# Mutating a minibinder against the acetylase RimI

An isoleucine on a target helix sat in the middle of this site, touched by the binder's first helix, its second helix and the loop between them. The target was RimI, the ribosomal protein S18 acetylase from Bacillota, and the binder had 66 residues. All structures and outcomes here were computed, with each predicted complex judged at its interface, and none was measured.

Target sequence: MDKKMIEIRDCDNYEAAKELILEYSKMKGAEECFKSLDKELADLEVFYQGGALLLGYEGENPVATIAIRRIDDQVAEAKRLYIKPEYRGRGYARHMLHALLDQSRKLGFTEVRFTTKPKVMSIGYALYKRMGFEELENKEGTVWMRMELYKRRHL

Starting binder: MSREERFEAILDFIDKEEGFPLDVENAEEFIEDVKIILEVNGMKPLTDEELDELYEIYLRRKREAQ

Predicted complex (target, then binder):
């Protein structure tokens, strides 16, 4: 019997991606993250132009999202990490984040940033810290996290 | 509160946090993450011995929730 795994690739099914983003937007406590949701859902491909929208599949079933939004030529913003509830606890969050970092490197970014609220999302915050994300600043409980994708010790 | 009741309360807290379940593969990752979770939430810290014990209870819960 095959071991269940998540396969992560560039979005090839925007209807599935919209459904997952809508599921995320309806979660308790997610309301502030989705202030521009209508604009995003109007055209996901355009919204993530210059970045990426990734889908995670278990078999042929799309079960997770993560997105890279371009800030500038060097900096990407990580967004929309979501895993369907029945697929949680399988290590998929870590896999989605690794795929985001790898794709961010392939796209030429040198830094990934995002915001989190540690007191609301403490499990995610702990994972980000263990993966090597650093705090840039804390403003009223909202924390900017950052990872440099290419650490250089000399040149 | 007994030691076991504290442990169950911590795991119940972790289970209630929505949208981002605990994502650990071994005791070392569990201990590292739970130390941060306790600190951020202003909860009394656990010793490494207590965290090892908590991890065994976590694994048992995970098997039983299948």
């Amino acid at each position: 019997m095959d071991k269940k795994m998540i396969e992560i690739r560039d979005c090839d099914n925007y209807e599935a991606a919209k459904e997952l983003i809508l599921e995320y937007s309806k979660m308790k406590g997610a309301e502030e993250c989705f202030k521009s949701l209508d604009k995003e859902l109007a055209d996901l491909e355009v919204f993530y132009q210059g970045g990426a929208l990734l889908l995670g599949y278990e078999g042929e079933n799309p079960v997770a999202t993560i997105a890279i939004r371009r800030i500038d030529d060097q900096v990407a913003e990580a967004k929309r990490l979501y895993i369907k509830p029945e697929y949680r606890g399988r290590g998929y969050a870590r896999h989605m984040l690794h795929a985001l970092l790898d794709q961010s490197r392939k796209l030429g970014f040198t830094e990934v940033r995002f915001t989190t609220k540690p007191k609301v999302m403490s499990i995610g915050y702990a994972l980000y810290k263990r993966m090597g994300f650093e705090e840039l600043e804390n403003k009223e409980g909202t924390v900017w996290m950052r990872m440099e994708l290419y650490k250089r010790r000399h040149l | 509160m007994s030691r076991e009741e504290r442990f169950e309360a911590i795991l119940d807290f972790i289970d209630k946090e929505e949208g981002f379940p605990l994502d650990v593969e071994n005791a070392e990752e569990f201990i590292e993450d739970v130390k941060i979770i306790l600190e951020v939430n202003g909860m009394k810290p656990l010793t490494d011995e207590e965290l090892d014990e908590l991890y065994e209870i976590y694994l048992r819960r995970k098997r039983e929730a299948q």

Each mutant was made from the working design, meaning the best one so far, and compared with it.

## 1. Position 20

The mutation was F to Q at position 20, in the binder's loop, where the ring lay against target L81, A93, I123, G124, L127 and Y128. The predicted hold became far looser. Q20 hydrogen-bonded to the target's L81 backbone and touched G124, probably a poor trade for covering a hydrophobic patch.

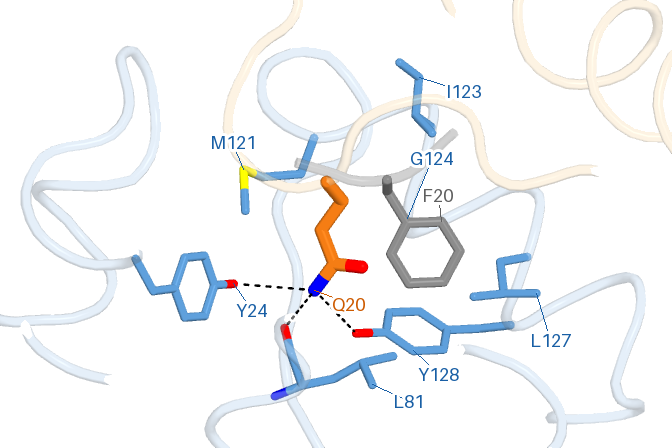
F to Q at position 20 near target L81, I123 and Y128, with the old side chain gray, the new one orange and target residues blue. These views use one predicted model apiece and draw its polar contacts as dashes; the text goes by what most predictions agree on, which may be fewer bonds.

## 2. Position 14

I to L at position 14 altered a first-helix residue resting on target I123. In silico, it looked like an upgrade, and it entered the working design. L14 still met I123, while binder F20 gained target M121. Leucine's different branching may have seated the helix better.

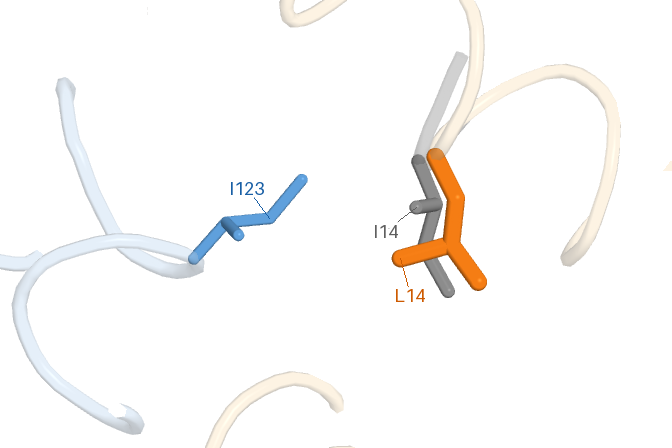
I to L at position 14, beside target I123.

## 3. Positions 29 and 33

This mutant paired E to D at position 29 with D to Y at position 33, both in the second helix. E29 had formed salt bridges with target R94 and R130, and D33 with R130. The predicted interaction was far weaker, with no reliable placement. Shortening one acid and replacing the other plausibly disrupted that charge network.

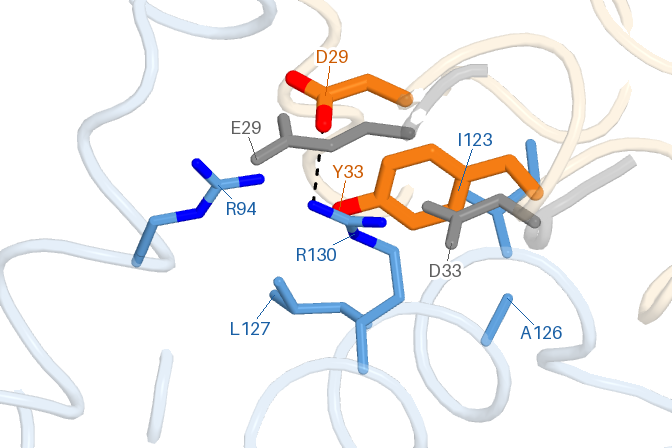
E to D at position 29 and D to Y at position 33, near target R94, A126 and R130.

## 4. Position 24

V to D at position 24 changed a loop residue that only grazed target R94 and R130. Predicted binding fell sharply, and the docking became uncertain. An acid near arginines sounds attractive, but valine may have supported the loop's shape.

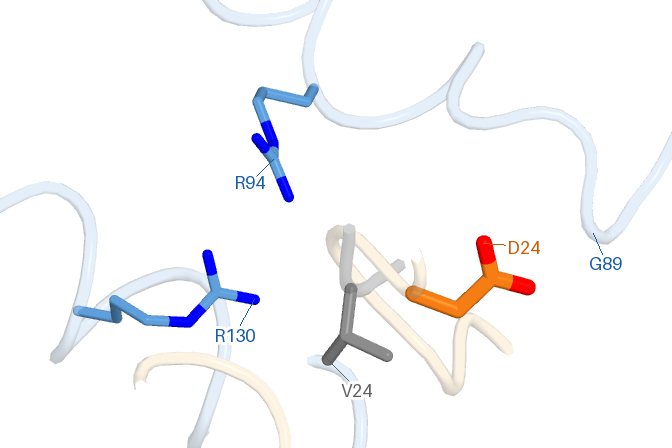
V to D at position 24, overlaid on the earlier pose near target R94 and R130.

## 5. Positions 19 and 22

G to E at position 19 came with L to K at position 22. In the loop, G19 had brushed target M27 and R88, and L22 had brushed G89 and I123. The binder was predicted to bind far worse and found no convincing pose. Those faint contacts did not explain the loss or identify a culprit.

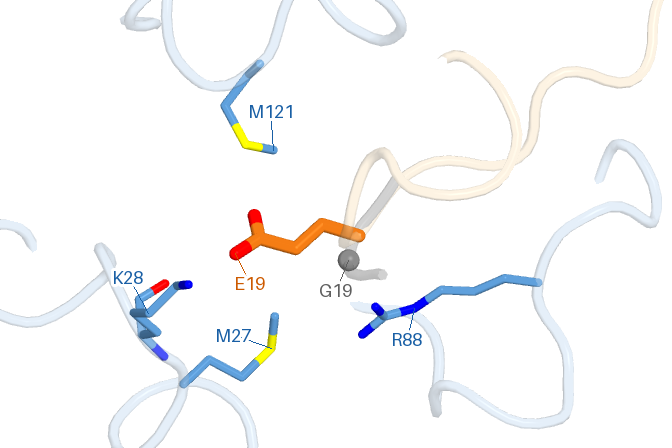
G to E at position 19, near target M27, R88 and M121.

## 6. Positions 22 and 25

The mutations were L to Y at position 22, lightly touching target G89 and I123, and E to Q at position 25, salt-bridged to target R94. The modelled hold was far looser. Y22 leaned on I123, but Q25 hardly reached R94, and binder D23 lost a hydrogen bond to R94's backbone. Weaker anchoring there may have contributed.

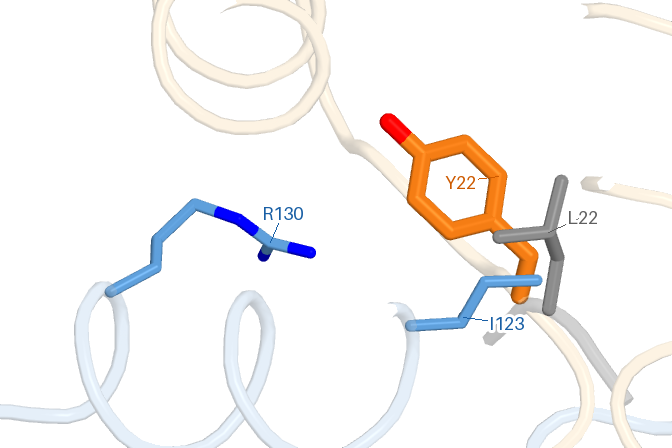
L to Y at position 22, near target I123 and R130.

## 7. Position 41

N to E at position 41 replaced a second-helix residue hydrogen-bonded to target S122. Computationally, this was a downgrade. E41 kept a hydrogen bond to S122 and also pressed against it, so the contacts left the decline unexplained.

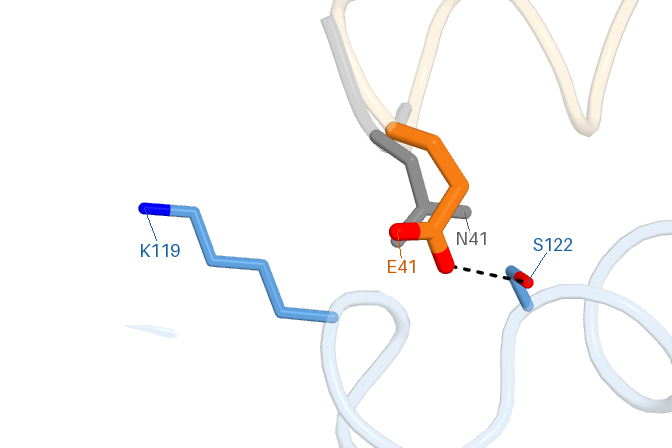
N to E at position 41, near target K119 and S122.

## 8. Position 21

P to K at position 21 swapped a loop proline lying against target R88. The predicted interaction was stronger, and K21 joined the working design. It still touched R88, while binder F20 lost target L127. The contacts offered no clear reason, though removing proline may have relaxed the loop.

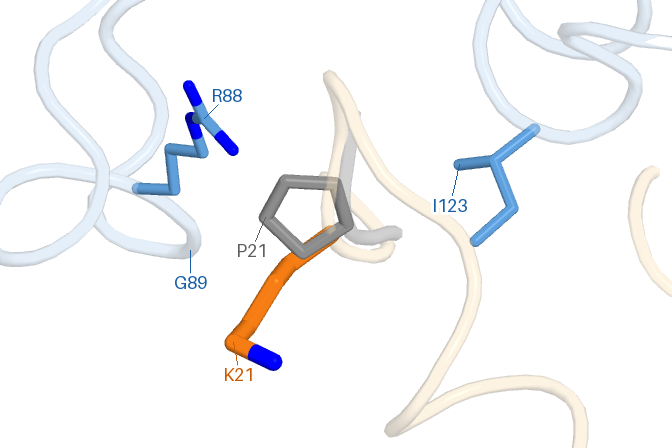
P to K at position 21, near target R88 and G89.

## 9. Positions 17 and 36

E to Q at position 17 accompanied I to T at position 36. Loop residue E17 had hydrogen-bonded to target S122 and the S122 and I123 backbone, while second-helix I36 lay on target Y125 and A126. Predicted binding dropped steeply, leaving no trustworthy pose. Either the lost charge or the smaller, more polar threonine could have mattered.

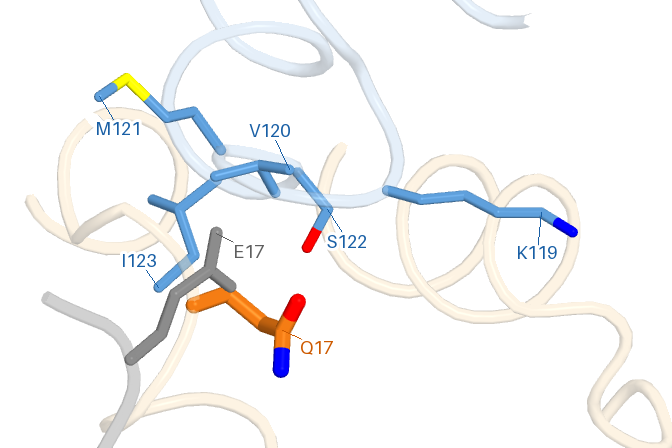
E to Q at position 17, overlaid on the earlier pose near target M121, S122 and I123.

## 10. Position 17

E to L at position 17 removed the acid hydrogen-bonded to target S122 and I123. The mutant was predicted to bind about equally well and was not kept. L17 nestled against both residues, binder E18 gained target K28, and binder L14 lost I123. Nonpolar contact perhaps offset the missing hydrogen bonds.

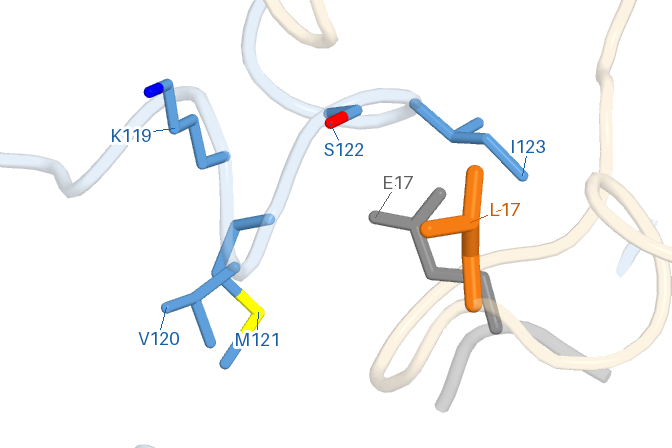
E to L at position 17, near target S122 and I123.

## 11. Position 37

The mutation was I to Y at position 37, a second-helix residue seated against target S122, I123 and A126. The computed hold was far looser, with no dependable pose. Tyrosine was probably too bulky where the helices met.

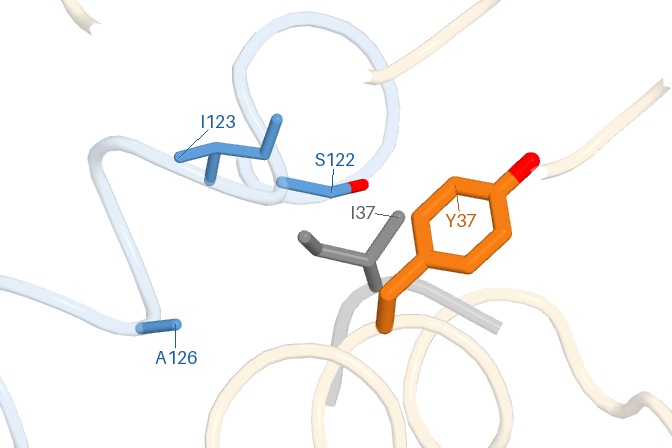
I to Y at position 37, near target S122, I123 and A126.

## 12. Positions 17 and 24

E to Q at position 17 returned, now with V to K at position 24. E17 had bonded to target S122 and I123, and V24 had skimmed target R94 and R130. In silico, this was a major downgrade with an unresolved pose. Both charged replacements for V24 had now fared badly, hinting at a structural role, though Q17 confounded this one.

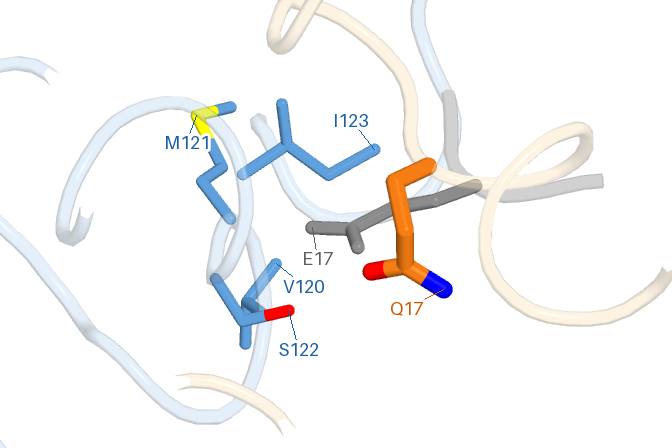
E to Q at position 17, overlaid on the earlier pose near target M121, S122 and I123.

## 13. Position 14

L to N at position 14 put an amide where leucine had met target I123. The modelled interaction was far weaker. N14 made no consistent contact, binder F13 and D15 met I123 instead, and binder E17 lost its hydrogen bonds to target S122. Losing the hydrophobic contact apparently disturbed the neighbors.

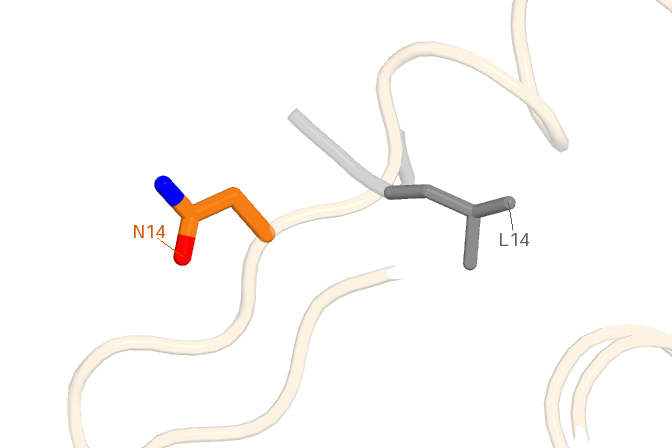
L to N at position 14, with the old binder overlaid on the new pose and no target residue close enough to draw.

## 14. Position 14

L to A at position 14 trimmed that same contact with target I123 to a methyl group. Predicted binding fell heavily, and no pose was convincing. Together with asparagine, this suggested that the position needed both size and hydrophobicity.

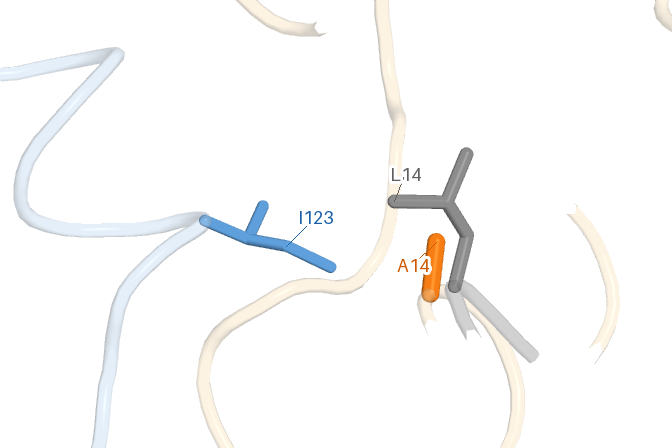
L to A at position 14, overlaid on the earlier pose near target I123.

## 15. Positions 13 and 20

This mutant combined F to S at position 13 with F to S at position 20. First-helix F13 had grazed target S122, while F20 contacted target L81, A93, I123 and G124. The binder was predicted to bind far worse. Its pose shifted, with S20 against target R88 and S13 just reaching I123. Losing both rings likely cost hydrophobic burial.

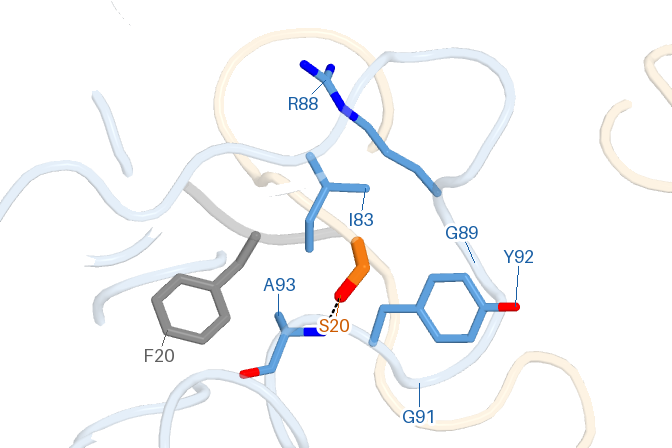
F to S at position 20 near target R88 and A93, with the old binder overlaid on the new pose.

## 16. Positions 19 and 40

The mutations were G to Q at position 19, whose backbone hydrogen-bonded to target R88, and V to L at position 40, a second-helix contact for target P118 and Y125. The predicted hold was about unchanged, so neither was kept. Q19 reached target M27 and M121, and L40 added S122, but binder E17 lost contact with the S122 side chain. Gains and losses may have cancelled.

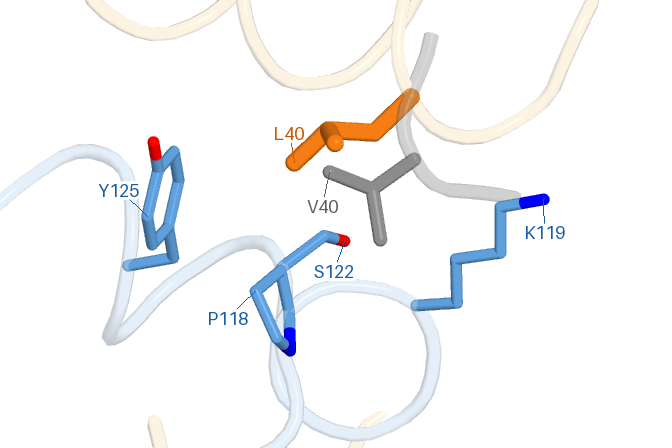
V to L at position 40, near target P118, S122 and Y125.

## 17. Positions 20 and 37

F to T at position 20 was paired with I to Q at position 37. Both old residues touched target I123, with F20 also reaching L81 and A93, and I37 reaching A126. Computationally, it was a severe downgrade without a credible pose. Making both hydrophobic contacts polar was the likely cause.

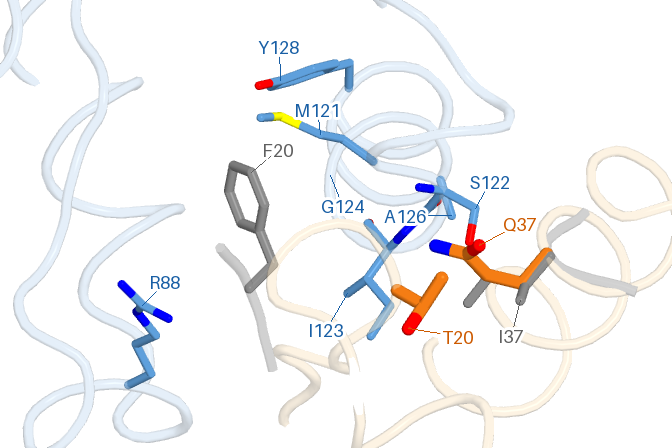
F to T at position 20 and I to Q at position 37, overlaid on the earlier pose near target I123, G124 and A126.

## 18. Position 62

K to L at position 62 removed the third helix's hydrogen bond to the target's G89 backbone. The predicted interaction roughly matched the working design's, and K62 stayed. L62 made no lasting contact, suggesting that this peripheral bond contributed little.

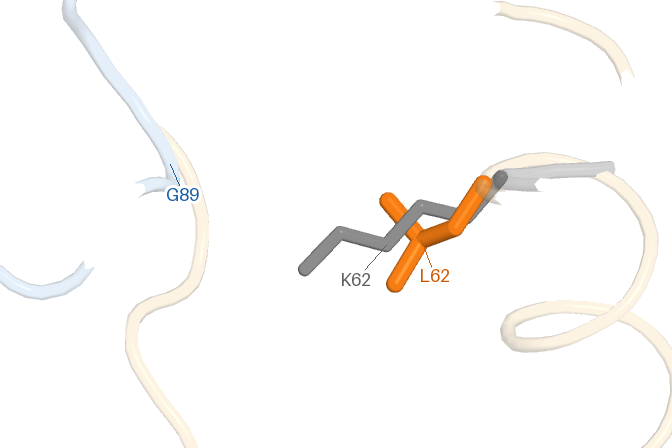
K to L at position 62, near target G89.

## 19. Positions 18 and 20

E to P at position 18 came with F to L at position 20. In the loop, E18 had only brushed target M27, K28 and R88, while F20 lay against L81, A93, I123 and G124. Predicted binding rose, and both mutations were kept. P18 met target M121, and L20 rested on A93. Proline may have stiffened the loop while leucine preserved hydrophobicity, but neither was tested alone.

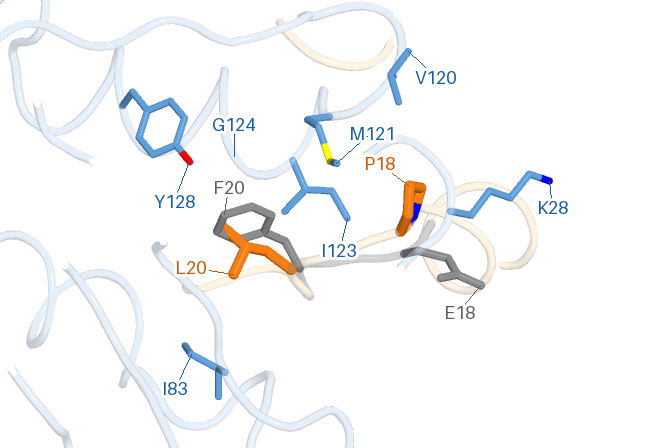
E to P at position 18 and F to L at position 20, near target M121, I123 and G124.

## The final design and what the target wants

That last mutant was the best overall, carrying L14, P18, L20 and K21. It was predicted to bind far better than the start, with a confidently modelled interface.

Final binder: MSREERFEAILDFLDKEPGLKLDVENAEEFIEDVKIILEVNGMKPLTDEELDELYEIYLRRKREAQ

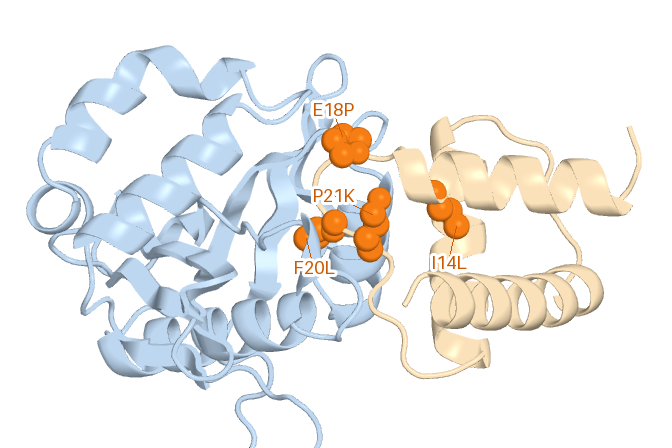
The final complex, with the target pale blue, the binder pale orange and the changed side chains as orange spheres.

The predictions favored sizeable aliphatic residues around target I123, with leucine at binder position 14 and isoleucine at 37. Binder I36 and V40 extended that surface toward target Y125. Position 20 did best when hydrophobic, with leucine working alongside P18, and lysine beat proline at 21.

Binder acids D23, E25, E29 and D33 paired with target R94 and R130 and looked worth keeping, though none was mutated alone. Near target S122, asparagine beat glutamate at binder position 41, while 17 accepted glutamate or leucine. Position 62 tolerated losing its hydrogen bond.

In the binder, the predictions argued against small or polar residues at 14, polar residues at 20, a bulky ring at 37, and charge at 24, even though V24 scarcely met the target.